Client: The target is archaeal elongation factor 1-beta: MGTALLKIKVMPESPETNLEELQEKAKEILEKNSAKGIKFDIEPIAFGLKSLIIGFGVDESQELEPIENALKSMENISSSEVIDMRRAIE

The starting nanobody is: QVQLVESGGGLVQAGGSLRLSCAASGSDSSSDDWGWYRQAPGKQRELVAVILSEGVTIYADSVEGRSTISSDNAKNTVYLQLSSLKPEDTAVYYCNAAVKNSDDYSDFDEYWGQGTQVTVSS

Predicted complex (target, then binder):
Amino acid sequence: MGTALLKIKVMPESPETNLEELQEKAKEILEKNSAKGIKFDIEPIAFGLKSLIIGFGVDESQELEPIENALKSMENISSSEVIDMRRAIE
Amino acid sequence: QVQLVESGGGLVQAGGSLRLSCAASGSDSSSDDWGWYRQAPGKQRELVAVILSEGVTIYADSVEGRSTISSDNAKNTVYLQLSSLKPEDTAVYYCNAAVKNSDDYSDFDEYWGQGTQVTVSS
Repeated sequence: MGTALLKIKVMPESPETNLEELQEKAKEILEKNSAKGIKFDIEPIAFGLKSLIIGFGVDESQELEPIENALKSMENISSSEVIDMRRAIE
Repeated sequence: QVQLVESGGGLVQAGGSLRLSCAASGSDSSSDDWGWYRQAPGKQRELVAVILSEGVTIYADSVEGRSTISSDNAKNTVYLQLSSLKPEDTAVYYCNAAVKNSDDYSDFDEYWGQGTQVTVSS
């Protein structure tokens, strides 16, 4: 029994996309799915654009697909991809 | 030194389509990230579309659903397909390339083309 640690990178749909709103929606999704240690970072990219990096942990026995699908279904994003997945060492 | 040359501009009727091309050349000419900007008379330059190295595309709201950015890395070329053109799309379109100096996205050089005129008649 252990914890899976994930990082998901969310790219906005446009330069006008409100990343704070995306962050709030993502937080709601993650809390409903019993995620822990939820952390958000804003990462600058070229052309004055920014991405949202979402970090969280979930029990290894939990299905990840519903969480990934819910994040991918958020409005006003271009993409949502898992960029890191590790086991926490206990 | 990176040199960018745009082409494909011209006069087109409203409702029409146009494909812009931007070719990169010179030393260090490989680019991972591309952008198209435009500047209409009397307005500030604005971002139109971006394609990033991982294939992610981002579009300004004003052209969403009417434009497609794509790249051909073997030719060091980026394209912007514009459709359902409106008179307000009249502008000089500029290609822009970002070349990373390191793994940090905040550390990059930007290169600009000379621009290509697009004129949409009503």

Consultant: Every structure and outcome here is a computed view of the interface, with nothing measured in a laboratory.

Client: Numbering the nanobody sequentially, would isoleucine in place of its Val50 disrupt binding?

Consultant: Yes, binding is predicted to suffer. Val50, in CDR2, rests against the target's Phe47 and Leu49, whereas the isoleucine variant has no reliable docked position. The extra carbon may crowd a snug hydrophobic contact. The starting design remains our reference.

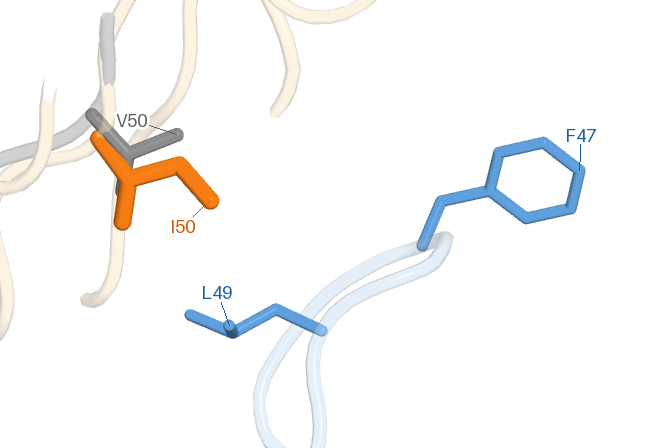
Isoleucine in place of Val50 near target Phe47 and Leu49, with the old side chain gray, the new one orange and target residues blue. These views use one predicted model apiece and draw its polar contacts as dashes; the text goes by what most predictions agree on, which may be fewer bonds.

Client: True or false: tyrosine in place of Val56 would boost affinity.

Consultant: False; predicted affinity goes down. This CDR2 valine lies against the target's Met11, and with tyrosine the complex becomes uncertain. A large ring may fit poorly beside that strand.

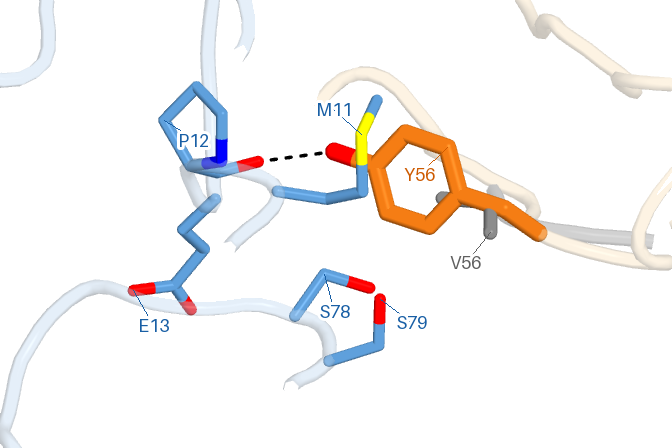
Tyrosine in place of Val56, with target Met11, Pro12, Glu13, Ser78 and Ser79.

Client: Does the variant with valine in place of Tyr59 bind less or more avidly than the reference?

Consultant: More avidly, by prediction, and it becomes the reference. The CDR2 tyrosine only grazes the target's Glu13, Ser14 and Pro15, while valine forms a main-chain hydrogen bond with the backbone of Glu13. The binder's Ile58 gains contact with target Pro12 and Pro15, and its Glu64 stops pressing on the like-charged Glu13. A smaller, strand-favoring residue may let the backbones settle together.

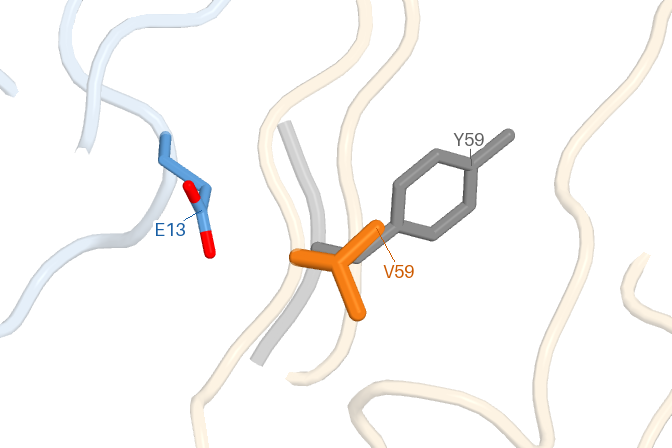
Valine in place of Tyr59, with target Glu13.

Client: If we introduced valine in place of Trp34, isoleucine in place of Val56 and tyrosine back in place of Val59, should we expect improvement?

Consultant: No, expect a steep decline. The reference has Trp34 brushing the target's Phe47, Val56 against Met11 and Val59 bonded to Glu13, but this variant has no dependable binding geometry. With three substitutions together, we cannot assign the blame.

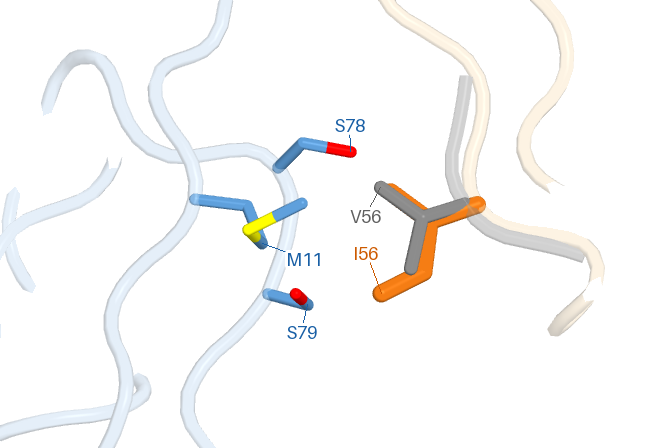
Isoleucine in place of Val56, overlaid on the reference pose, with target Met11, Ser78 and Ser79.

Client: Does valine in place of Trp34, on its own, improve complementarity?

Consultant: No, predicted binding worsens greatly, again without a credible docking arrangement. This CDR1 tryptophan hardly reaches the target's Phe47, so lost contact explains little. It may support the binder's own loops in this reference.

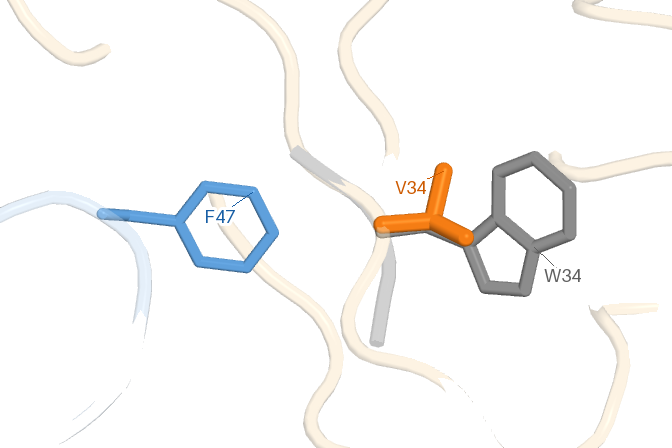
Valine in place of Trp34, overlaid on the reference pose, with target Phe47.

Client: Would valine in place of Asn96, aspartate in place of Ser106 and tryptophan in place of Phe108 disrupt binding?

Consultant: No, together they enhance predicted binding, and all three CDR3 substitutions enter the reference. Val96 keeps the asparagine's contact with the target's Phe47, offering a nonpolar surface to the ring. Asp106 sits against target Pro44, which serine only skimmed. Trp108 covers target Ile45 as well as the Ala46 that phenylalanine touched. Broader coverage of this hydrophobic strand plausibly helps, but no single substitution can take the credit.

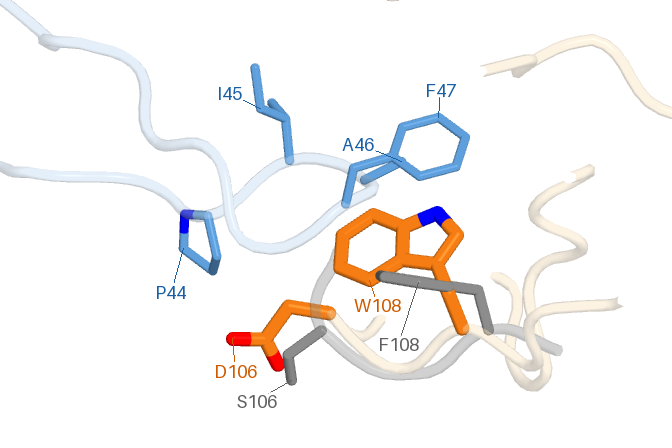
Tryptophan in place of Phe108 and aspartate in place of Ser106, with target Pro44, Ile45, Ala46 and Phe47.

Client: True or false: valine in place of Trp34 would boost this reference's affinity.

Consultant: True, predicted affinity goes up, and Val34 is carried forward. Like tryptophan, it scarcely touches the target's Phe47, but the binder's Leu47 now meets that ring and its Leu52 meets target Met11. The same substitution was very damaging before CDR3 changed, so its effect depends on the surrounding sequence. Perhaps the loops now settle differently, though the contacts do not establish why.

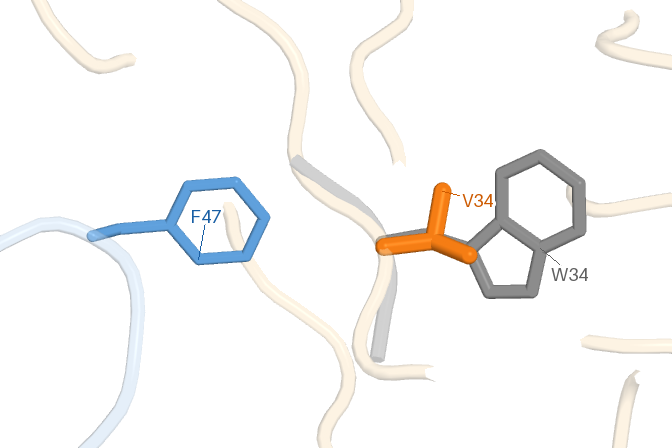
Valine in place of Trp34, with target Phe47.

Client: Does the variant with proline in place of Val50 bind less or more avidly?

Consultant: Far less avidly, the predictions say. Proline still touches the target's Phe47 but loses Leu49, and new contacts from the binder's Asp33 and Leu52 to Phe47 do not compensate. Proline also lacks a backbone amide hydrogen, which could unsettle the binder's strand.

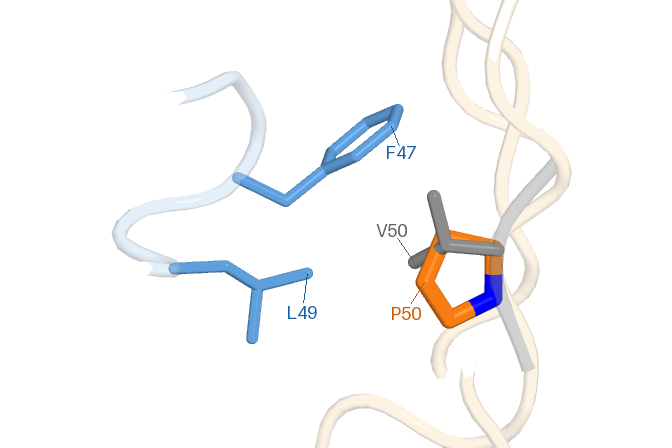
Proline in place of Val50, with target Phe47 and Leu49.

Client: If we introduced phenylalanine in place of Val50, should we expect improvement?

Consultant: No, expect a large decline. The ring reaches both target Phe47 and Leu49, but the binder shifts. It gains contacts, including a salt bridge from its Glu54 to target Lys9 and a hydrogen bond from its Tyr37 to the Phe47 backbone. However, its Asp33, Leu47 and Ile58 lose target Ala46, Phe47 and Pro12, respectively. With isoleucine and proline also faring worse, this site seems to need valine's size and shape.

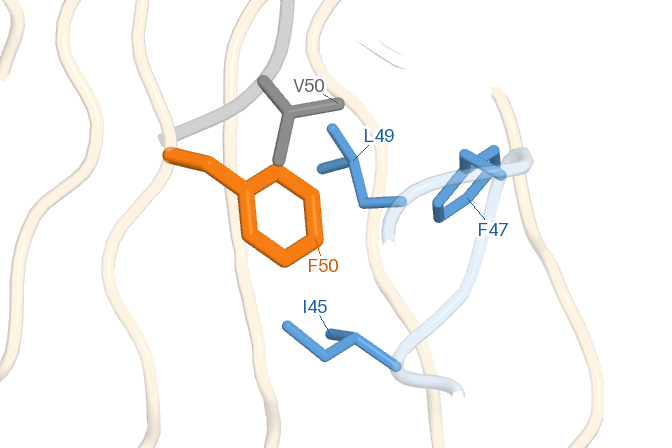
Phenylalanine in place of Val50, with target Ile45, Phe47 and Leu49.

Client: Does valine in place of Glu110 improve complementarity?

Consultant: No, modelled binding worsens sharply, and the binder's placement becomes uncertain. This CDR3 glutamate has only glancing contact with the target's Phe47, so the contacts do not explain the loss. A branched, nonpolar side chain might disturb the loop's shape.

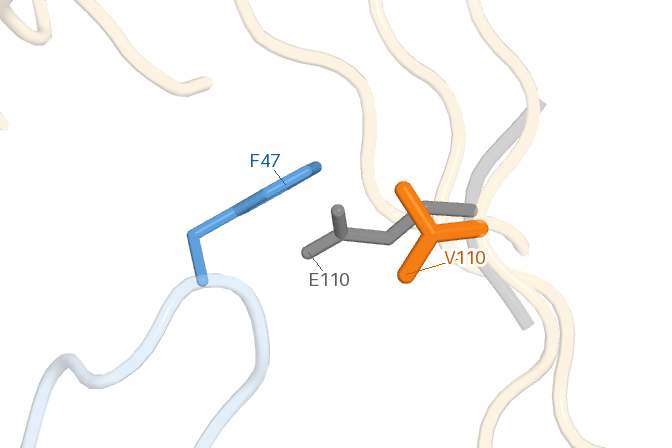
Valine in place of Glu110, with target Phe47.

Client: Would tyrosine in place of Gly35 disrupt binding?

Consultant: Yes, severe disruption is predicted, with no trustworthy complex. This CDR1 glycine lies at the very edge of contact with the target's Phe47. Having no side chain, it probably leaves room for that ring, which tyrosine would take away.

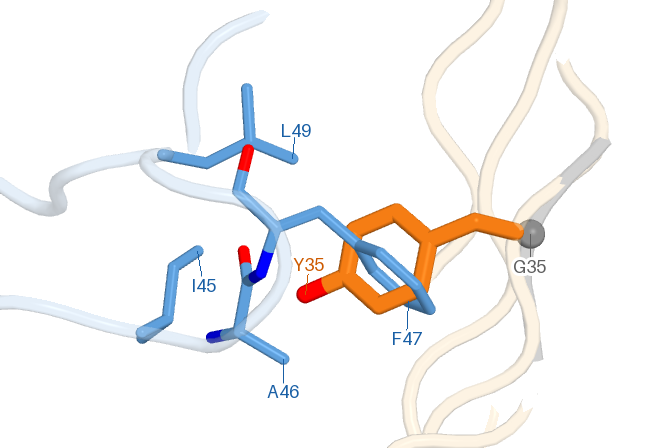
Tyrosine in place of Gly35, overlaid on the reference pose, with target Ile45, Ala46, Phe47 and Leu49.

Client: True or false: histidine in place of Val56 would boost affinity.

Consultant: False; computed affinity falls. Histidine keeps contact with the target's Met11, but the binder's Leu52 loses Met11, its Thr57 loses a backbone hydrogen bond to target Ser78, and its Ile58 leaves target Pro12. As with tyrosine, a ring here seems to interfere with how CDR2 seats.

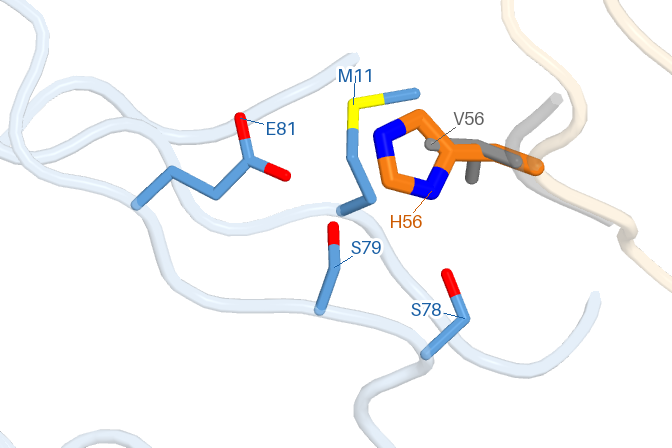
Histidine in place of Val56, with target Met11, Ser78, Ser79 and Glu81.

Client: Does the variant with alanine in place of Ser102 bind less or more avidly?

Consultant: About equally avidly, by prediction. Neither residue at this CDR3 position makes lasting contact with the target, so the hydroxyl appears dispensable. The reference keeps serine.

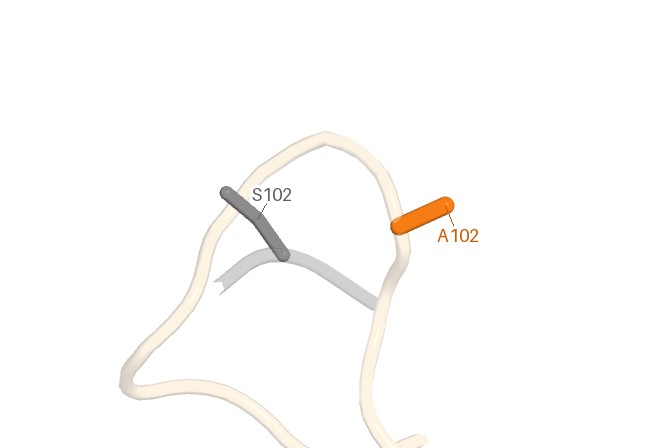
Alanine in place of Ser102, with no target residue near enough to draw.

Client: If we introduced glutamine in place of Glu110, should we expect improvement?

Consultant: No, expect no meaningful change, so glutamate stays. Both just brush the target's Phe47. Set beside the valine result, this suggests that length or polarity matters here more than negative charge.

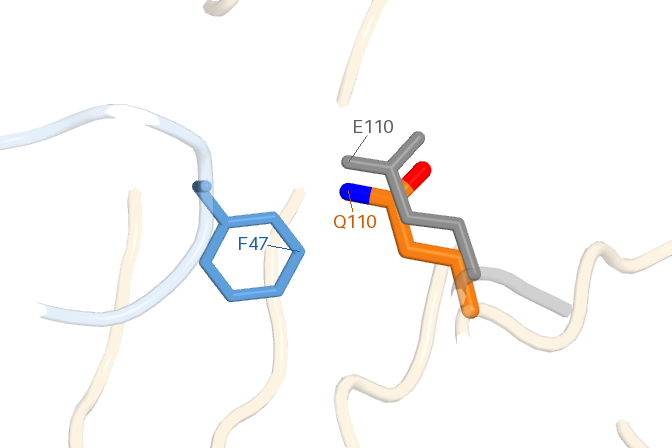
Glutamine in place of Glu110, with target Phe47.

Client: Does tyrosine in place of Val96 improve complementarity?

Consultant: No, predicted binding is much worse. Valine nestles against the target's Phe47, while the tyrosine variant finds no convincing fit. Asparagine and valine both allow that contact, which suggests there is space only for a compact side chain.

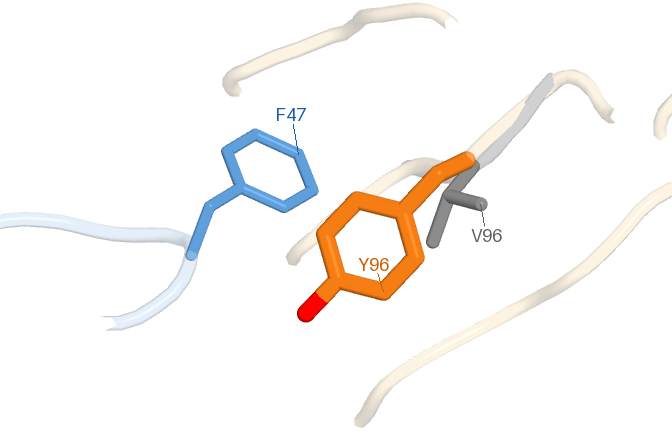
Tyrosine in place of Val96, overlaid on the reference pose, with target Phe47.

Client: Would tyrosine in place of Asp33 disrupt binding?

Consultant: Yes, predicted binding drops heavily. The CDR1 aspartate touches the target's Ala46, and tyrosine adds Phe47. The binder's Val56 also gains target Ser79, while its Ile58 loses Pro12. The bulkier residue may nudge CDR2 out of position, though these contacts hardly account for so large a drop.

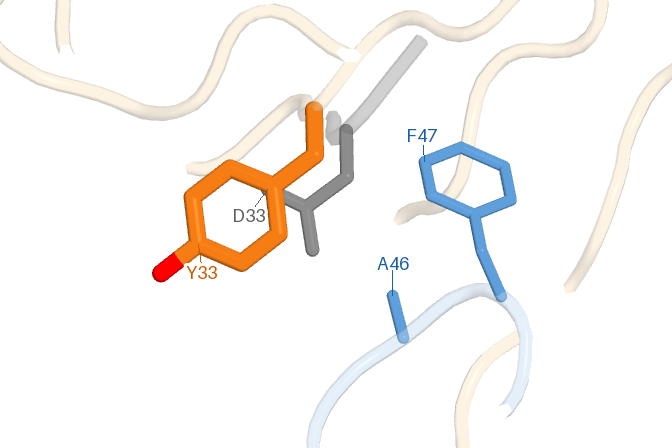
Tyrosine in place of Asp33, with target Ala46 and Phe47.

Client: True or false: glycine in place of Ala98 would boost affinity.

Consultant: False; expected affinity goes down. This CDR3 alanine presses on the target's Phe47, which glycine hardly reaches. Removing the methyl group probably leaves a gap and may loosen the loop.

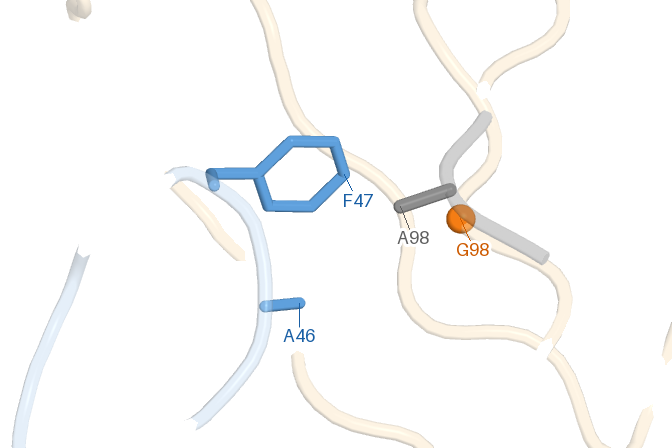
Glycine in place of Ala98, with target Ala46 and Phe47.

Client: Does the variant with histidine in place of Leu52 bind less or more avidly?

Consultant: Less avidly, according to the predictions. Both residues at this CDR2 position contact the target's Met11, and the variant adds a contact between binder Val56 and target Ser79. The polar ring is presumably a poorer partner for methionine than leucine is.

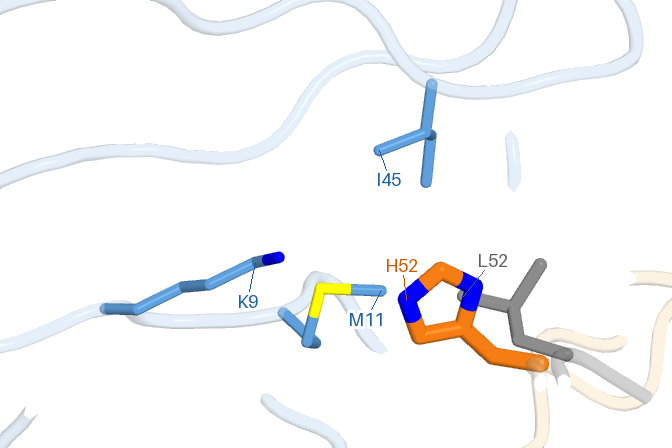
Histidine in place of Leu52, with target Lys9, Met11 and Ile45.

Client: Which design comes out best overall?

Consultant: The reference carrying Val34, Val59, Val96, Asp106 and Trp108. It is predicted to bind far better than the starting nanobody, with a confidently modelled interface. Its sequence is: QVQLVESGGGLVQAGGSLRLSCAASGSDSSSDDVGWYRQAPGKQRELVAVILSEGVTIVADSVEGRSTISSDNAKNTVYLQLSSLKPEDTAVYYCVAAVKNSDDYDDWDEYWGQGTQVTVSS

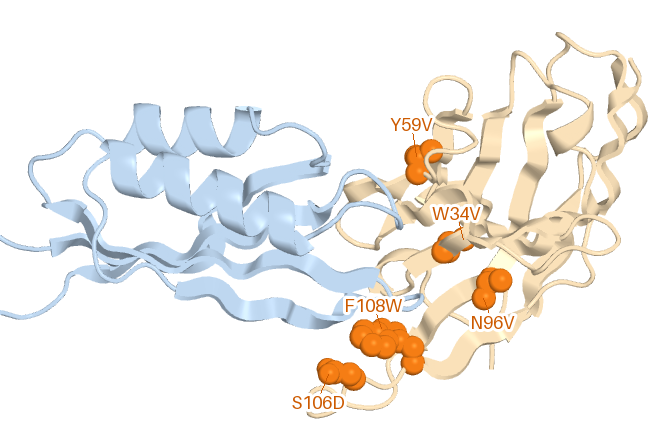
The whole final complex, with the target pale blue, the binder pale orange and side chains that differ from the start as orange spheres.

Client: What does this target want from a binder?

Consultant: The predictions favor a close, largely hydrophobic pocket for the target's Phe47, lined by binder Tyr37, Leu47, Val50, Val96 and Ala98, with Gly35 apparently leaving room. Binder Leu47, Val50 and Ile58 also cover target Leu49.

Along CDR2, they favor aliphatic Leu52 and Val56 against target Met11, and Ile58 against the Pro12 to Pro15 stretch. Backbone hydrogen bonds join Thr57 to target Ser78 and Val59 to target Glu13, while framework Asp61 bonds to target Ser14 and Glu16. In CDR3, Asp106 and a broad Trp108 cover target Pro44 to Ala46, though they are supported only as a set with Val96. Valine at binder position 34 is favored only with that set present, and position 110 accepts glutamate or glutamine.

The predictions argue against aromatic rings at binder positions 33, 35, 50, 56 and 96, isoleucine or proline at 50, histidine at 52, glycine at 98 and valine at 110. Around Phe47 especially, they favor side chains that fit the available space over larger ones that add contacts.